Engineer: The target is the Fe-S cluster assembly protein HesB from Chloroflexota: MSIEVTDNAKMELLKTLERLSLEDGQYLRLTTPPSWTGPGDFGIVLDTEQDFDTKIEFNEQVVLLINEQLLSQYEKVIFDFKETPEGLSFALDIY

The starting binder is a nanobody: QVQLQESGGGLVQPGGSLRLSCAASGTIFRFNIVGWYRQAPGKERELVASILAFPNILYAESVEGRFTISRDNVKNTLYLQMNSLKPEDTAMYYCRDINRDSWGQGTQVTVSS

Predicted complex (target, then binder):
Amino acid sequence: MSIEVTDNAKMELLKTLERLSLEDGQYLRLTTPPSWTGPGDFGIVLDTEQDFDTKIEFNEQVVLLINEQLLSQYEKVIFDFKETPEGLSFALDIY
Amino acid sequence: QVQLQESGGGLVQPGGSLRLSCAASGTIFRFNIVGWYRQAPGKERELVASILAFPNILYAESVEGRFTISRDNVKNTLYLQMNSLKPEDTAMYYCRDINRDSWGQGTQVTVSS
Repeated sequence: MSIEVTDNAKMELLKTLERLSLEDGQYLRLTTPPSWTGPGDFGIVLDTEQDFDTKIEFNEQVVLLINEQLLSQYEKVIFDFKETPEGLSFALDIY
Repeated sequence: QVQLQESGGGLVQPGGSLRLSCAASGTIFRFNIVGWYRQAPGKERELVASILAFPNILYAESVEGRFTISRDNVKNTLYLQMNSLKPEDTAMYYCRDINRDSWGQGTQVTVSS
């Protein structure tokens, strides 16, 4: 089971964190159904670190948490920031 | 000049619902990261929900599954549908255009039995 978070996604996550001005100890978590109840194939949940979170880092900063449950749910996924029909956005590609 | 005007706050019992609106002028929400923040008495302002790069959505863990952020591109208006409200949701709620670093005046939400 593998997930790739591209450098494009990591860079945009870092920029997003800087703009959002989050409190210390709060992180962005990549979430998919059924835990994600919002629209689309994935969402971002602002939360404190939990057991079994994998920390994704860029420039020595944690930019995203991915829980072991998500990693076990899929054979291969890529989380990217790229052109889509709606413009530049985060995308989760599931294989 | 950016102007953001929130509305829809009020007093509601636990378990109730409210819908907040934020009408914008001087900016176009569909091109920007936009969101809702809240500040409870004696606490720091915190992010509640955001539309990042559409269709990417962020929720605080404490509201995920209860709150729904949405945007009407024709009306240039941001919404927050708040269901299953709890006393801990009591706060002043602020609309923000994050790219413009612009804030509304806030609308009070009070959840009390």

Where does it sit?

Analyst: Numbering sequentially along each chain, rather than by an antibody scheme, binder Ile57 and Tyr59 in CDR2 and framework Glu61 form backbone hydrogen bonds with the target strand at Ile44 and Leu46. CDR2 also meets the target's Trp36 loop and Phe90, while CDR3 reaches helical Arg19. All structures and binding outcomes here are computed, not measured.

Engineer: Is I57V+L58S likely to harm binding?

Analyst: Yes, it is predicted to be very harmful. In the starting design, binder Ile57 rests against target Trp36 and Pro39, and Leu58 against target Ile44. Both substitutions remove hydrophobic surface, a plausible cost, but the variant has no reliable pose to inspect.

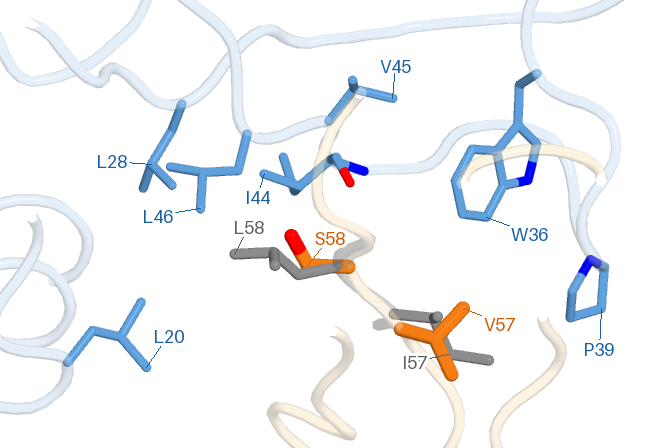
I57V+L58S overlaid on the earlier pose, with old side chains gray, new ones orange and target residues, including Trp36, Pro39 and Ile44, blue. Throughout, dashed lines are the polar contacts of just the one model drawn; the text goes by what most predictions agree on, which may be fewer bonds.

Engineer: What is the net effect of P55Q+L58S?

Analyst: A large predicted loss. Binder Pro55 only grazes target Glu86 and Ser89, though it may stiffen CDR2, and serine again replaces the leucine facing target Ile44. The binder's placement becomes uncertain, and either change could be responsible.

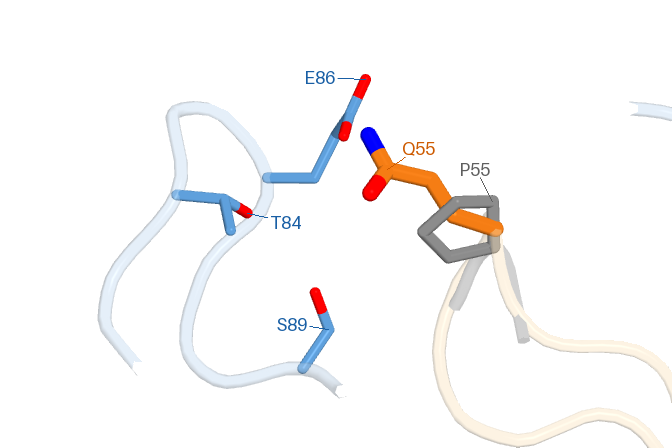
P55Q overlaid on the earlier pose, beside target Thr84, Glu86 and Ser89.

Engineer: Is binding gained or reduced with I57W+I98T?

Analyst: Sharply reduced, in the prediction. Binder Trp57 keeps the contacts with target Trp36, Pro39 and Ile44, and Thr98 in CDR3 touches target Arg19 as isoleucine did. New packing even appears elsewhere, so the contacts don't explain this result.

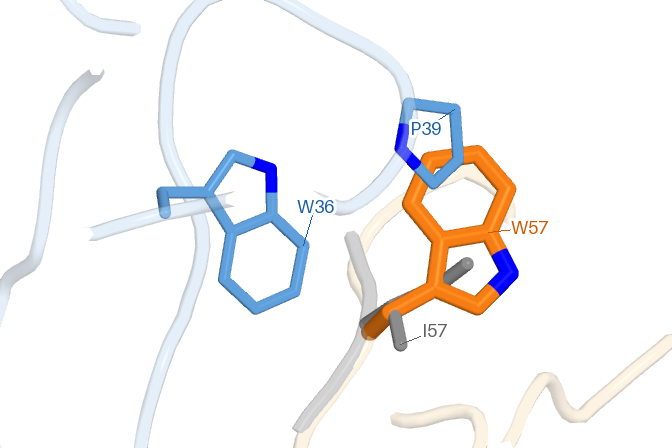
I57W with target Trp36 and Pro39.

Engineer: Is L58V+R96Q going to bind worse?

Analyst: Yes, it is expected to bind far worse. Valine shortens the side chain facing target Ile44, and glutamine replaces the CDR3 arginine that hydrogen-bonds to the backbone of target Arg19. Both contacts may suffer, but no dependable pose emerges to confirm it.

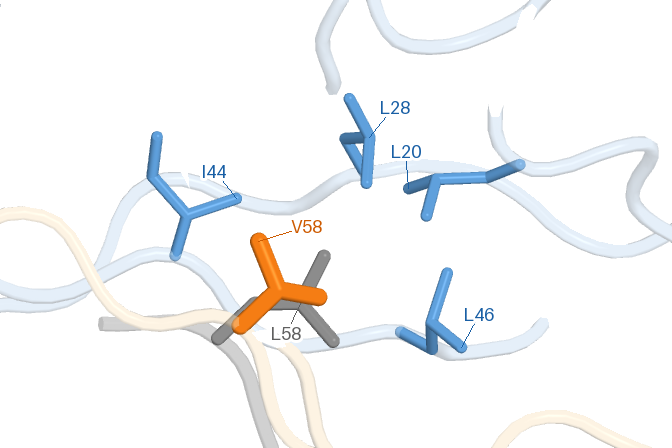
L58V with target Leu20, Leu28, Ile44 and Leu46.

Engineer: Does N56S+I57L tend to improve or spoil binding?

Analyst: It is predicted to spoil it badly. Binder Leu57 preserves isoleucine's contacts, whereas Ser56 still touches target Phe90 but lacks asparagine's hydrogen bond to that backbone. Binder Ala53 also shifts from target Ser89 to Phe81. The missing bond is a reasonable suspect, since serine has less reach.

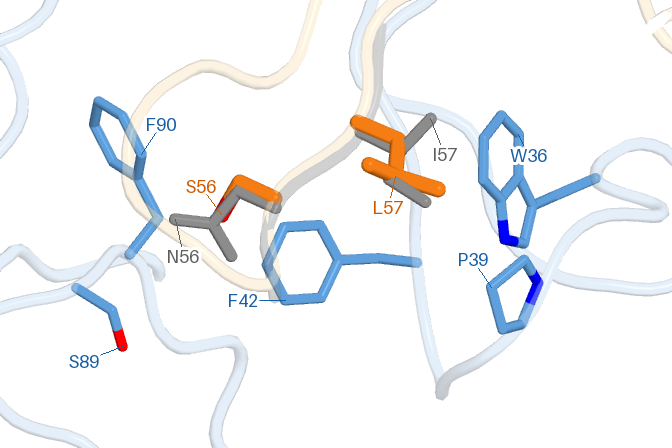
N56S+I57L with target Trp36, Pro39 and Phe90.

Engineer: Does F54K+L58I make the binder stick better?

Analyst: No, modelled binding is much worse. Binder position 54 trades packing against target Glu86 for a backbone hydrogen bond to Ser89, and Ile58 reaches target Leu28 as well as Ile44. These contacts offer no clear cause.

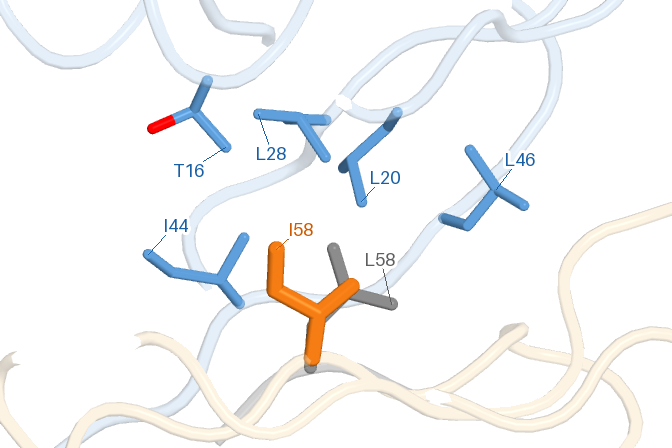
L58I with target Leu20, Leu28, Ile44 and Leu46.

Engineer: Is I57L+L58R likely to be harmful?

Analyst: Yes, severely so in the prediction. Leucine is a conservative replacement beside target Trp36, but binder Arg58 brings a charge to where leucine met hydrophobic Ile44 of the target. Burying that charge could be costly, although the new contacts can't be assigned.

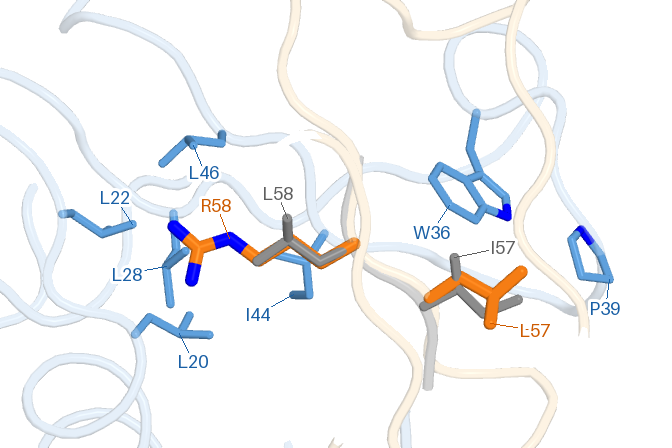
I57L+L58R overlaid on the earlier pose, near target Trp36, Pro39, Ile44 and Leu46.

Engineer: What is the net effect of N56R+I57M?

Analyst: A large loss in computed binding. The variant finds no convincing placement. Long, charged arginine may be unable to reproduce binder Asn56's bond to target Phe90, while methionine puts a more flexible chain beside target Trp36 and Pro39.

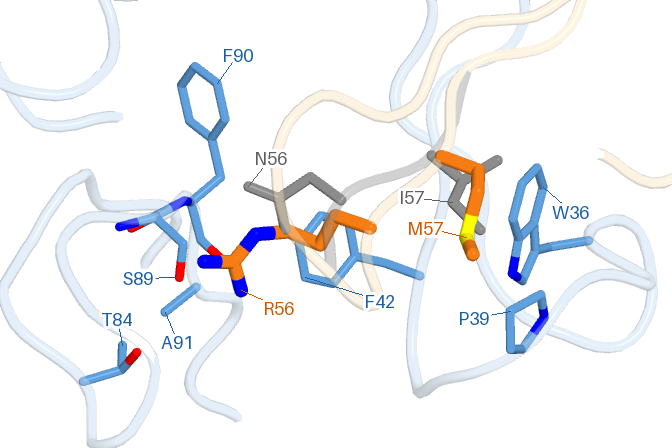
N56R+I57M overlaid on the earlier pose, near target Trp36, Pro39 and Phe90.

Engineer: Is binding gained or reduced with N56Y+I57M?

Analyst: Predicted binding is greatly reduced. Again the pose is unresolved. Tyrosine may be too bulky where binder Asn56 meets the backbone of target Phe90, but this round shares Met57 with the previous one, so methionine could also be at fault.

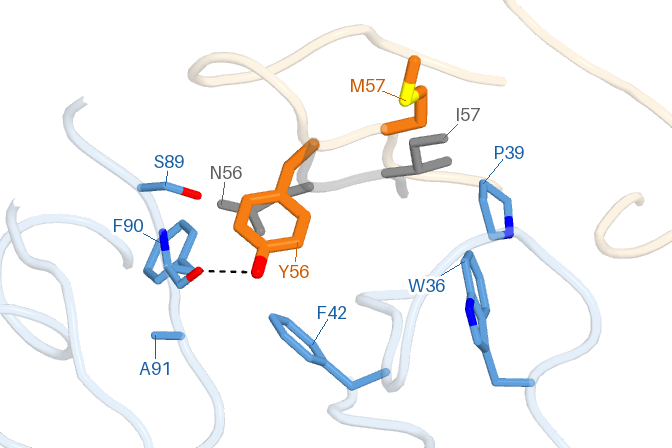
N56Y+I57M with target Trp36, Pro39, Phe42 and Phe90.

Engineer: Will L52M+I57V bind worse?

Analyst: Yes, it is predicted to bind worse, though less drastically. Binder Leu52 only skims target Thr16 and Ile44, whereas Met52 settles against both and Phe90. Val57 keeps target Trp36 but loses Pro39 and the backbone bond to Ile44, and binder Ala53 and Phe54 lose their packing on target Ser89 and Glu86. Those losses may outweigh the added contacts.

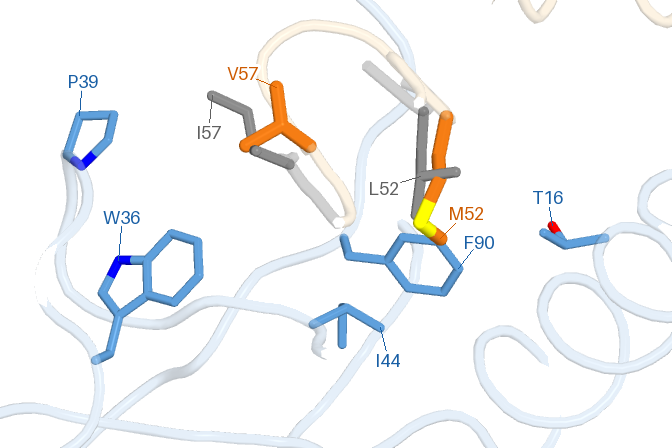
L52M+I57V with target Thr16, Trp36, Pro39, Ile44 and Phe90.

Engineer: Does F54L+Y59N improve or spoil binding?

Analyst: It spoils predicted binding severely. Binder Asn59 retains the backbone bonds to target Ile44 and Leu46 but loses tyrosine's packing against Trp36. Leu54 gives up target Glu86 and merely brushes Leu88 and Ser89. This suggests that backbone pairing needs side-chain support.

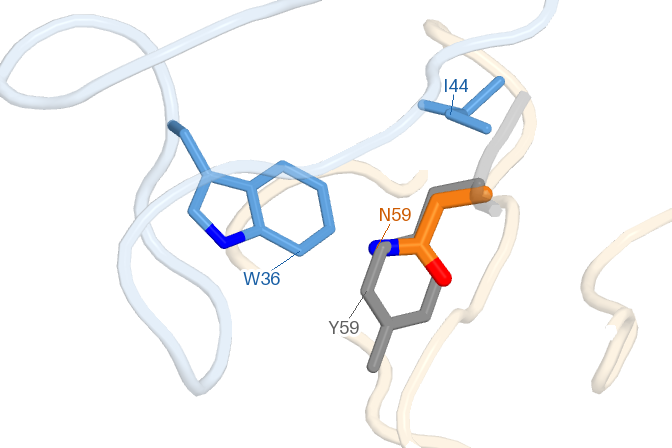
Y59N with target Trp36 and Ile44.

Engineer: Does I57N+R96F make it stick better?

Analyst: No, it is expected to bind far worse, so the starting design remains the current lead. Binder Asn57 offers a polar group to the rings of target Trp36 and Pro39, and Phe96 has no side-chain donor for the backbone of target Arg19. Without a trustworthy pose, both explanations are inferences.

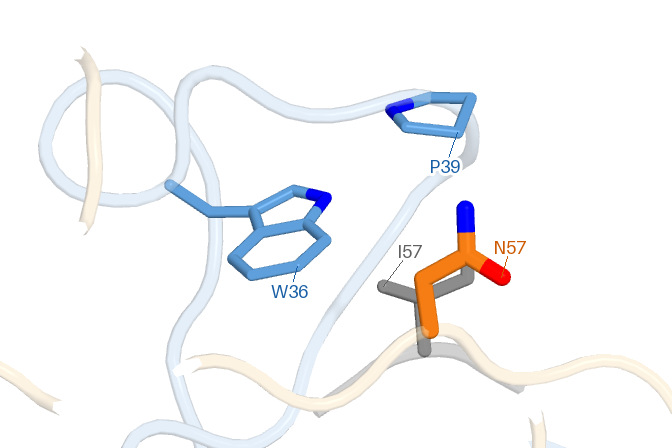
I57N overlaid on the earlier pose, beside target Trp36 and Pro39.

Engineer: Is I57L+I98F likely to be harmful?

Analyst: No, it is predicted to be beneficial, and it becomes the current lead. Binder Leu57 keeps the packing on target Trp36 and Pro39 and the backbone bond to Ile44. Phe98 covers target Leu20 as well as Arg19, while binder Ile33 and Leu52 gain packing on target Arg19 and Thr16, respectively. Broader coverage of the helix plausibly helps, though neither substitution is tested alone. Leucine's presence here also suggests that its earlier partners, N56S and L58R, were the trouble.

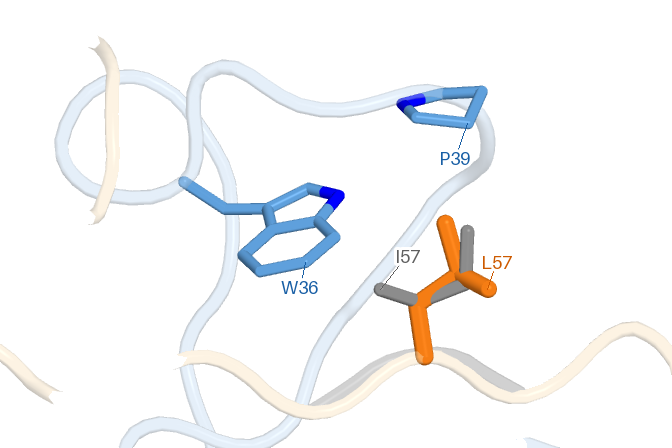
I57L with target Trp36 and Pro39.

Engineer: What is the net effect of adding I33L+N56H to that lead?

Analyst: A large predicted loss. Binder Ile33 in CDR1 lay against target Arg19, and Asn56 bonded to target Phe90, but their replacements can't be placed reliably. Every replacement of Asn56 has accompanied a steep drop, which points to a need for its compact amide.

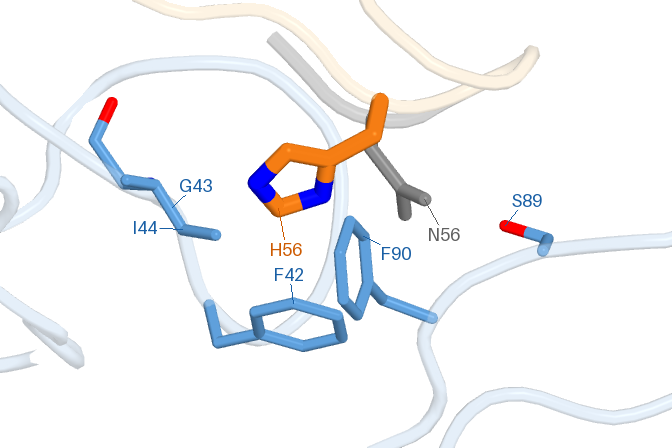
N56H with target Phe42, Ile44, Ser89 and Phe90.

Engineer: Is binding gained or reduced with L57F+L58W?

Analyst: Heavily reduced, by prediction. The binder's two leucines fit against target Trp36, Pro39 and Ile44. Large rings could crowd that surface and disturb the backbone pairing, though the pose is too uncertain to tell.

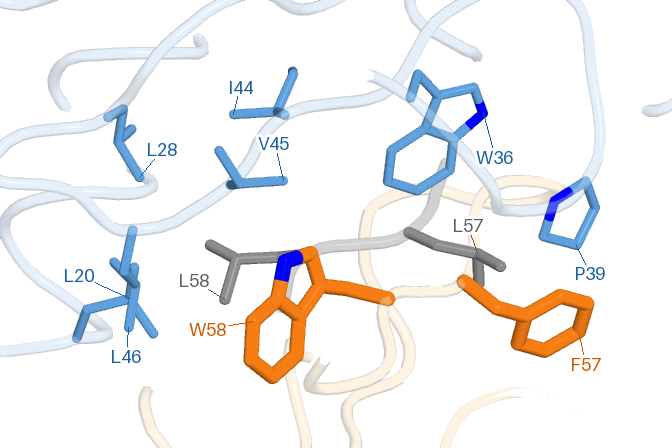
L57F+L58W overlaid on the earlier pose, near target Trp36, Pro39, Ile44 and Leu46.

Engineer: Is I33M+F54G going to bind worse?

Analyst: No, it is predicted to bind better, and it becomes the current lead. Binder Met33 extends isoleucine's contact with target Arg19 to Leu20. Gly54 makes little contact, but neighbouring Pro55 takes over the packing against target Glu86, while binder Leu52 loses target Thr16. Methionine's reach, glycine's backbone freedom or both may account for the gain.

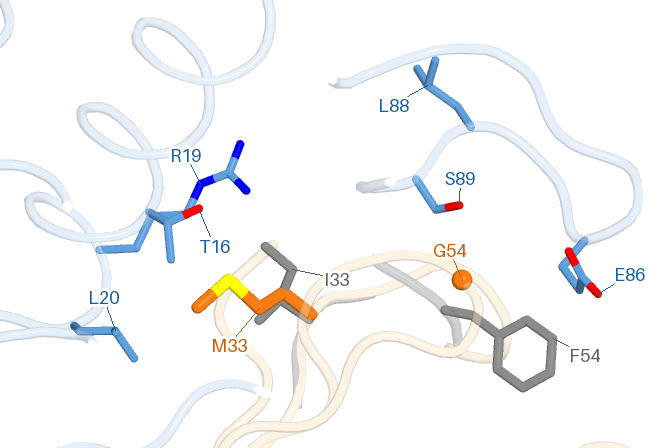
I33M+F54G with target Arg19, Leu20, Glu86 and Ser89.

Engineer: Which design is best overall?

Analyst: The one carrying I33M+F54G+I57L+I98F, which has a confidently modelled interface and is predicted to bind far better than the start: QVQLQESGGGLVQPGGSLRLSCAASGTIFRFNMVGWYRQAPGKERELVASILAGPNLLYAESVEGRFTISRDNVKNTLYLQMNSLKPEDTAMYYCRDFNRDSWGQGTQVTVSS

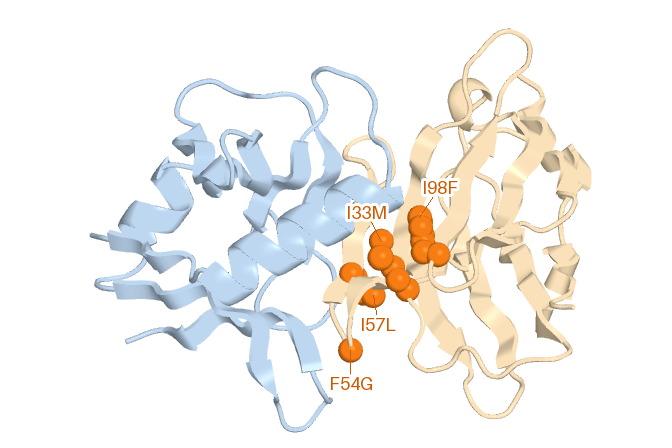
The whole final complex, with the target pale blue, the binder pale orange and the side chains that differ from the start as orange spheres.

Engineer: What does this target want from a binder?

Analyst: The predictions favor backbone pairing from binder positions 57, 59 and 61 to target Ile44 and Leu46. Around it, they favor leucine or isoleucine at 57 against target Trp36 and Pro39, Leu58 against target Ile44, Tyr59 against target Trp36, and Asn56 bonded to the backbone of target Phe90. Framework Leu47 adds packing on target Leu20 and Leu46, and Glu64 bonds to target Thr37.

At the target's Arg19 and Leu20, they favor hydrophobic side chains that span both, as binder Met33 and Phe98 do, with Arg96 and Tyr37 bonding to the helix backbone. Binder position 54 can do without a ring, at least alongside Met33.

They disfavor replacing binder Asn56, Leu58, Tyr59 or Arg96, and putting smaller, polar, aromatic or methionine side chains at 57. Because the substitutions come in pairs, each single-position preference remains an inference.